# Fitting a nanobody to a Legionella Death-on-curing protein

How do you cover an oily patch when there are charges all around it? That is the problem posed by this site on a Death-on-curing family protein from Legionella, where helical leucines and isoleucine lie beside acidic side chains and exposed backbone. Every structure here is a model, and every effect on binding comes from computation rather than experiment.

Here is the target: MKELTYLNLQDIITLNEVILKHYPDEPTGLAKDKSLEATLNRITNHVHYNGVTGIFDIAALYAECLACQQCFNSANKRTALGSMIIFLLLNEMELNVQNDRASDMIVLLANGLVTTKELSLWLKFHCSYKPEEE

And here is the starting nanobody: EVQLVESGGGLVQAGGSLRLSCAASGRTFSLYAMGWFRQAPGKERTFVARIRWRSGNTYYADSVKGRFTISRDNAKNTVYLQMNSLKPEDTAIYYCAANTIYSGRYEYPYWGQGTQVTVSS

Modelled complex:
């Protein structure tokens, strides 16, 4: 089937918790004045109304939306990176770069030095299709 | 954390059928893939079949294609292995295994206890 598999709210909340298990001094939980649900709805709105249908375009949207909206009390950029990578994983793609380089791209995106479209093209160049490793 | 419990093993004559079950509990929403591996006496554990949890895509070892079918029951968080046209070479302990979207595609951190399948001539 050609339909894409998306992350849900629980996937992203759990990812933030998994990340923060290793950083006990960093504050946990959702930020009080932000809505993760609204942030995820922006991704689906781009798909439905703005014609964003490519795997790499949607992966880059996860990264942008989560890095920029600060929905968590901490680890927002790490959660954005992880969510982008998990979306690719769910859709049979593997990102073939070291985590440091991918993390740098998230920082550039959050600072407005790389656009979402530029990140999407970068992902296309650095990902490979991995439906099964047998 | 995910816990796996297999059932359905037993003794069957060659040409016969068995259906294995693997019930998952715990953080099952996080599952990426579930599948079956088997280990014959004195041999290394080998892949049999797997199913991707969310997409439903299935994958089989060449030795079982056309004879075994893996499936999932969403309501019961259970994976089945329907084994048809069994051969003595299928004799092994069958293990259910799983990974999560957080552990990645290559490692299976969760394993069941195994269930014995014995196929007699």

Numbering runs sequentially along each chain, not by an antibody scheme. Mutations are always in the nanobody, and each round is compared with the working design, our best so far.

## Round 1: Tyr32Trp

We begin in CDR1, where Tyr32 rests against target Leu89 and Leu90 and hydrogen-bonds to the Leu89 backbone. Tryptophan is predicted to be strongly deleterious. No reliable complex emerges, perhaps because the double ring is too bulky here.

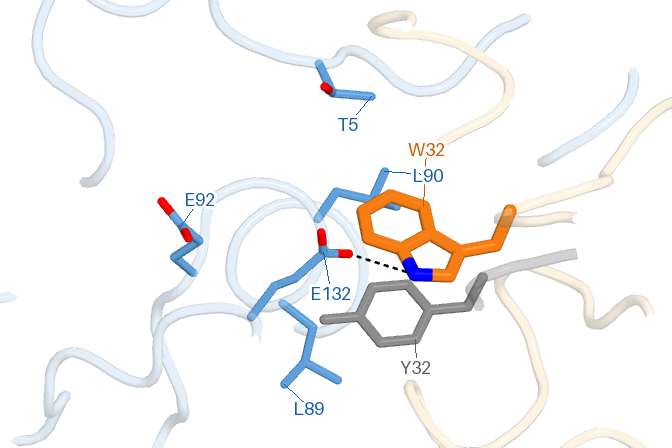
Tyr32Trp near target Leu89 and Leu90, with old side chains gray, new ones orange and target residues blue throughout the close-ups. Dashes in these pictures mark polar contacts in a single prediction; the discussion ignores those that don't recur across predictions.

## Round 2: Phe29Tyr and Arg52Asn

Phe29 lies against target Gln10 and Thr14. In CDR2, Arg52 forms a salt bridge with target Glu92 and hydrogen-bonds to the Pro131 backbone. With both mutations, predicted affinity decreases sharply. The binder's placement becomes uncertain, and this pair alone cannot tell us which mutation matters.

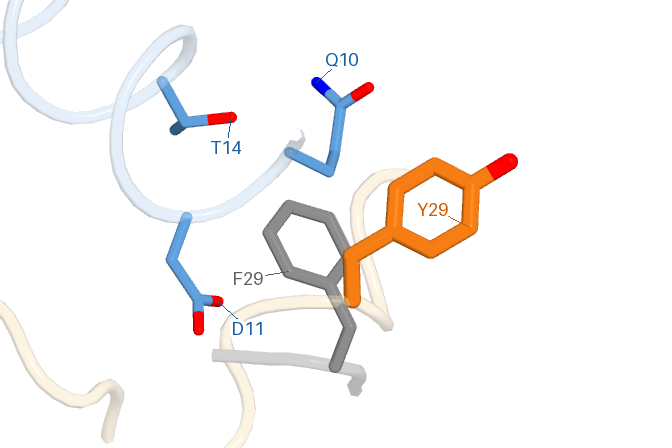
Phe29Tyr beside target Gln10, Asp11 and Thr14.

## Round 3: Ile101Gln

Now to CDR3, where Ile101 nestles among target Asp11, Ile86 and Leu90. The glutamine variant scores far below the working design and has no convincing pose. Burying a polar amide against two hydrocarbon side chains is probably costly.

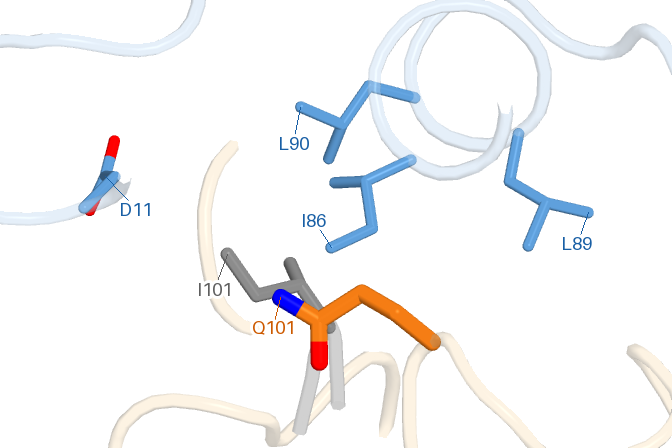
Ile101Gln among target Asp11, Ile86 and Leu90.

## Round 4: Tyr102Phe and Tyr106Asn

Tyr102 covers target Thr14, Leu15 and Ile86 and hydrogen-bonds to the Asp11 backbone. Tyr106 touches and hydrogen-bonds to target Glu94. By the model, the double mutant is much less likely to bind. It cannot be placed reliably; either the missing hydroxyl at 102 or the shorter side chain at 106 could be responsible.

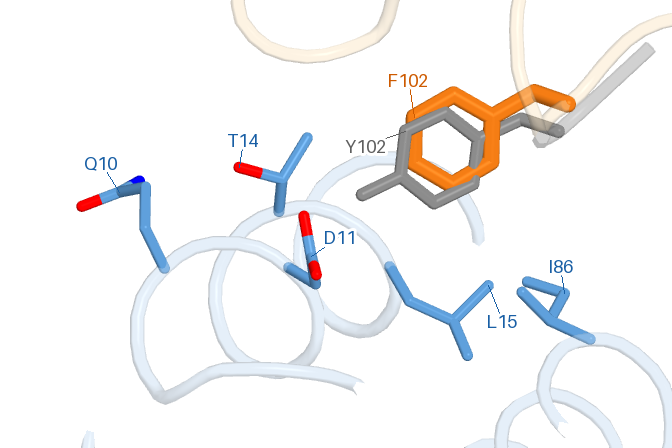
Tyr102Phe near target Asp11, Thr14, Leu15 and Ile86.

## Round 5: Tyr32Val and Arg105Tyr

Tyr32 sits on the target's leucine pair, while Arg105 contacts Leu89 and hydrogen-bonds to the backbones of Met93 and Lys130. This combination is far inferior by the score, with no trustworthy pose. Valine may be too short, or tyrosine a poor substitute for arginine's hydrogen-bond donors.

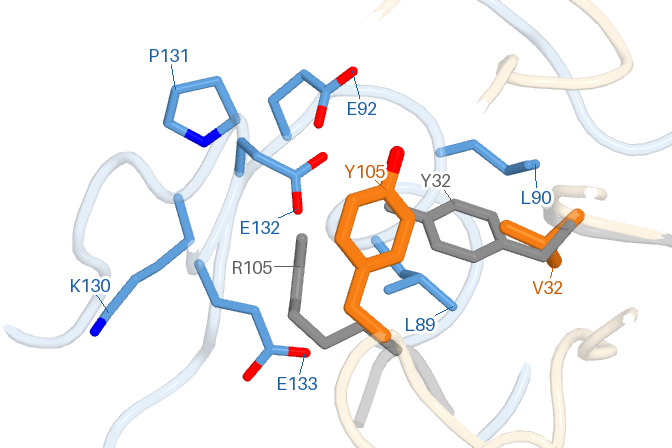
Arg105Tyr and Tyr32Val overlaid on the working design's pose, near target Leu89, Leu90 and Lys130.

## Round 6: Tyr106Arg

What about a positive charge in place of Tyr106, the partner of target Glu94? It is predicted to be neutral, so we keep tyrosine. Arginine makes a salt bridge with Glu94 but also approaches target Lys130, and attraction and repulsion may cancel.

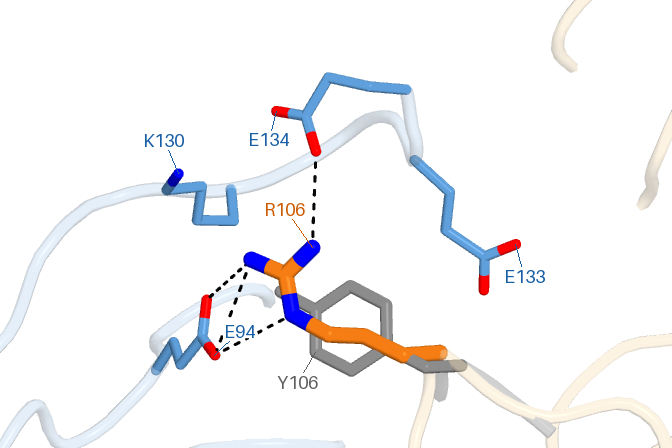
Tyr106Arg near target Glu94 and Lys130.

## Round 7: Arg52Asn

Here Arg52, which links target Glu92 and Pro131, is mutated by itself. Predicted affinity decreases steeply, and the pose is again unresolved. This mutation would suffice to explain round 2. Asparagine is probably too small to reach across to either partner.

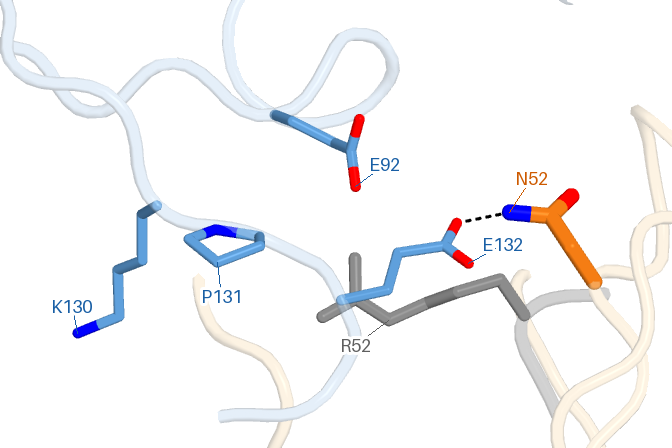
Arg52Asn near target Glu92 and Pro131.

## Round 8: Tyr32Leu and Arg52Phe

These mutations replace Tyr32's backbone hydrogen bond at target Leu89 and Arg52's polar links to Glu92 and Pro131. The pair is predicted to be beneficial and enters the working design.

Leu32 still covers target Leu89 and Leu90, and Phe52 lies against Glu92 and Pro131. Around them, binder Asn57 and Tyr59 engage Glu92 and Arg54 reaches Leu90, while Phe29 loses Gln10 and Arg105 loses Leu89 and Met93. The salt bridge is evidently dispensable in this setting, perhaps because a ring fills the space while neighbors satisfy the carboxylate. We cannot credit either mutation separately.

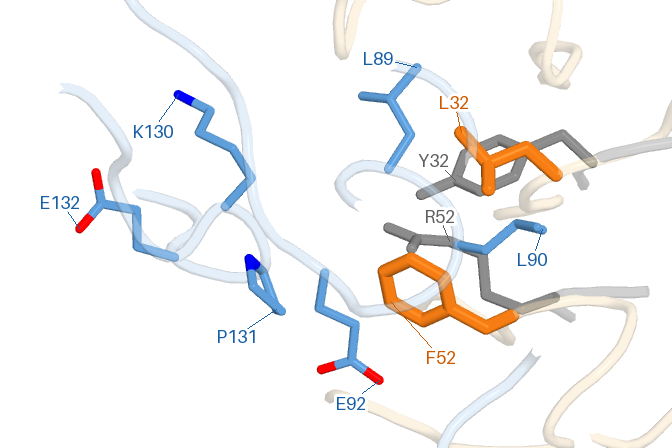
Arg52Phe and Tyr32Leu near target Leu89, Leu90, Glu92 and Pro131.

## Round 9: Arg54Pro

Arg54, in CDR2, touches target Thr5 and Leu90 and pairs with the charge of Asp11. Proline leaves the binder much less likely to bind, by the model, and without a dependable pose. It removes both charge and reach, and may also distort the loop.

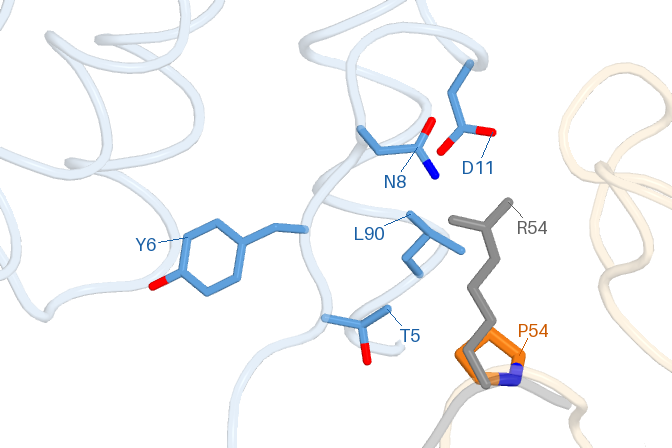
Arg54Pro near target Thr5, Asp11 and Leu90.

## Round 10: Phe29Ser and Tyr106Met

Phe29 now touches only target Thr14. Tyr106 now contacts Leu89, Glu92, Glu94 and Lys130, hydrogen-bonding to the Leu89 backbone and, through its own backbone, to Glu94. The variant scores above the working design, and both mutations carry forward.

Ser29 makes no lasting contact. Met106 gives up the bond to Leu89 but keeps the rest. A flexible chain may fit this surface better, though the contacts do not clearly explain the gain.

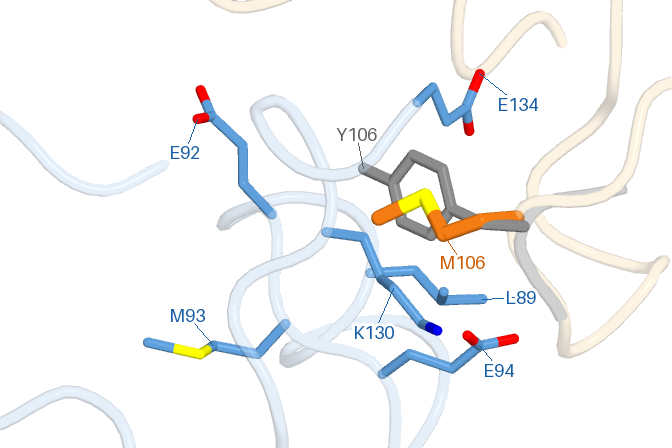
Tyr106Met among target Leu89, Glu92, Glu94 and Lys130.

## Round 11: Gly104Val and Arg105Tyr

Gly104 grazes target Ile85 and Leu89, and Arg105 now only brushes Leu89 and Glu94. Mutating both is predicted to be highly deleterious. Neither new residue holds a contact, and binder Met106 loses its packing on Leu89 and Glu92 and its bond to Glu94. The pair may reshape CDR3, pulling that neighbor out of place.

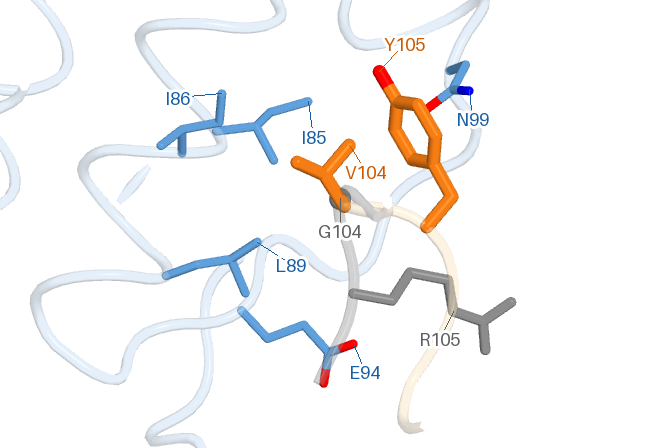
Arg105Tyr and Gly104Val near target Ile85, Leu89 and Glu94.

## Round 12: Phe52Asp and Tyr108Gln

Phe52 leans on target Glu92, while Tyr108 in CDR3 just reaches Glu134. The variant scores far below the working design, with no credible pose. A carboxylate facing Glu92 is the natural suspect, although Tyr108Gln may contribute.

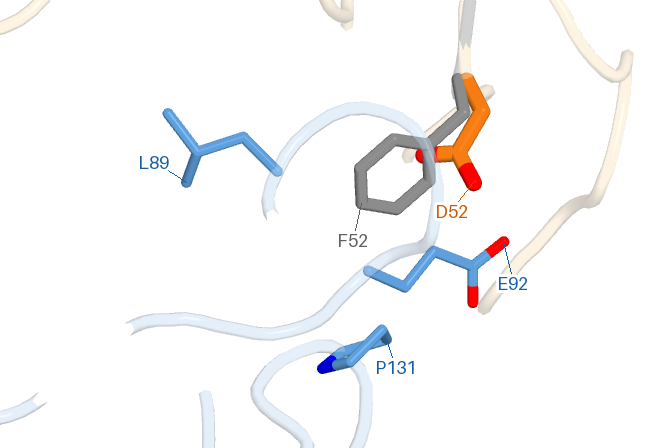
Phe52Asp overlaid on the working design's pose, near target Leu89, Glu92 and Pro131.

## Round 13: Phe52Leu and Tyr102Gly

Both mutations remove rings: Phe52 from target Glu92, and Tyr102 from Asp11, Thr14, Leu15 and Ile86. Predicted affinity decreases greatly, and the complex is ill-defined. Glycine probably leaves a cavity, so we cannot judge Leu52 on its own.

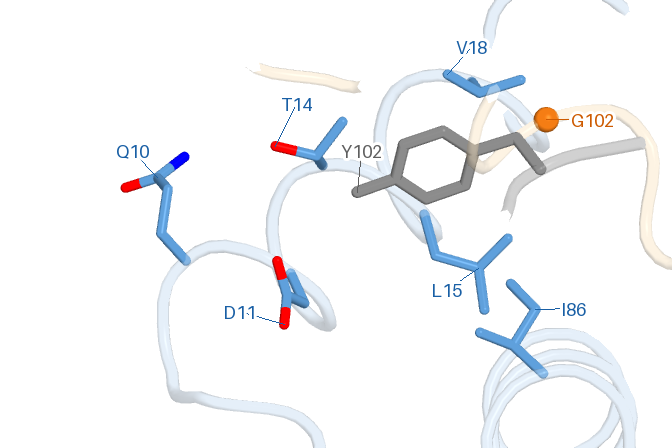
Tyr102Gly near target Asp11, Thr14, Leu15 and Ile86.

## Round 14: Ser55Asn

Ser55, in CDR2, makes only glancing contact with target Thr5 and Glu92. Asparagine is superior by the score, and we keep it. It hydrogen-bonds to Glu92, probably because its amide reaches farther than serine's hydroxyl.

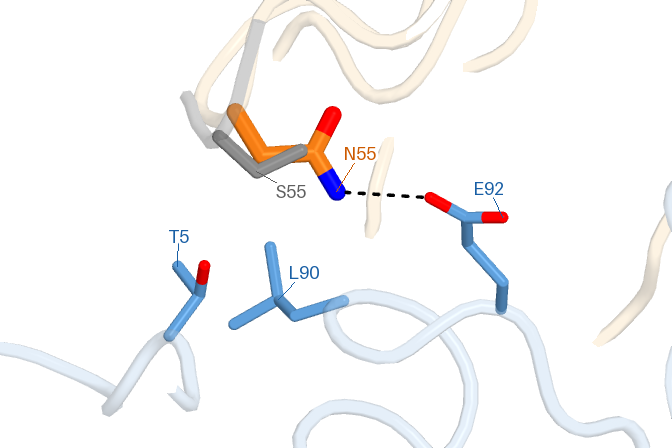
Ser55Asn near target Thr5, Leu90 and Glu92.

## Round 15: Tyr59His and Met106Phe

Tyr59 hydrogen-bonds to target Glu92 and Tyr129 and rests on Glu92 and Pro131. Met106 spans Leu89, Glu92, Glu94 and Lys130. This variant is inferior by the score.

His59 retains only Pro131, and Phe106 loses Glu92. New contacts, from binder Arg50 to Glu134 and from Phe52 to Pro131, apparently cannot compensate for the weaker hold on Glu92.

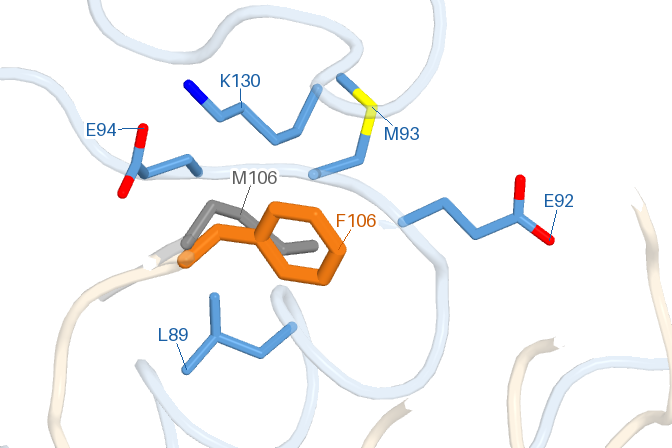
Met106Phe near target Leu89, Glu92, Glu94 and Lys130.

## Round 16: Ile101His and Tyr102His

Together, Ile101 and Tyr102 cover target Asp11, Thr14, Leu15, Ile86 and Leu90. With two histidines, the model finds binding much less likely and settles on no clear pose. Polar rings probably suit this largely oily surface poorly.

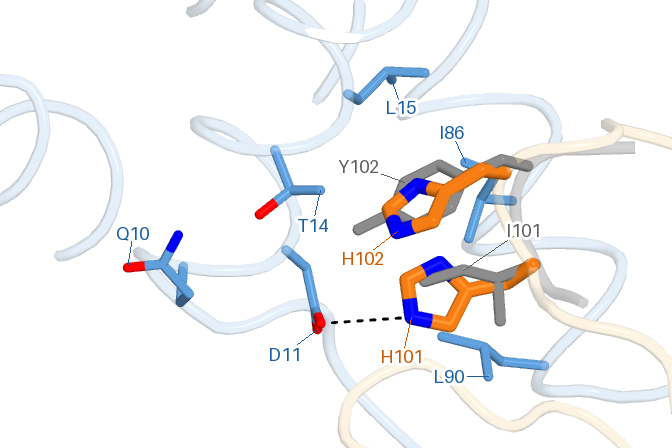
Tyr102His and Ile101His near target Asp11, Leu15, Ile86 and Leu90.

## What this target wants

The best design comes from round 14 and combines Phe29Ser, Tyr32Leu, Arg52Phe, Ser55Asn and Tyr106Met. It scores far above the start, with a confidently modelled interface.

Its sequence is: EVQLVESGGGLVQAGGSLRLSCAASGRTSSLLAMGWFRQAPGKERTFVARIFWRNGNTYYADSVKGRFTISRDNAKNTVYLQMNSLKPEDTAIYYCAANTIYSGRMEYPYWGQGTQVTVSS

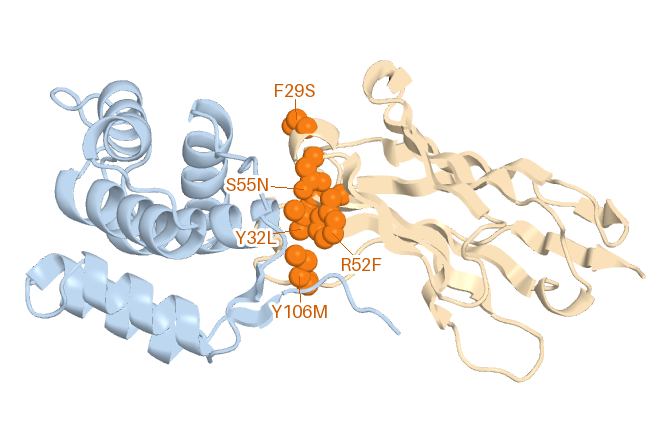
The final complex, with the target pale blue, the binder pale orange and mutated side chains as orange spheres.

The predictions favor hydrophobic cover for the target's helices: binder Leu32 on Leu89 and Leu90, Ile101 on Ile86 and Leu90, and Tyr102 on Leu15 and Ile86, with its hydrogen bond to the Asp11 backbone. Around target Glu92, they favor a ring at binder position 52 and hydrogen-bond donors at 55, 57 and 59. Binder Arg54 supplies a positive charge for Asp11, and flexible Met106 lies across Leu89, Glu94 and Lys130.

They argue against tryptophan at 32, asparagine at 52, proline at 54 and glutamine at 101. More tentatively, since these were mutated only in pairs, they favor keeping Tyr59, Tyr102, Gly104 and Arg105, and avoiding an acid opposite Glu92.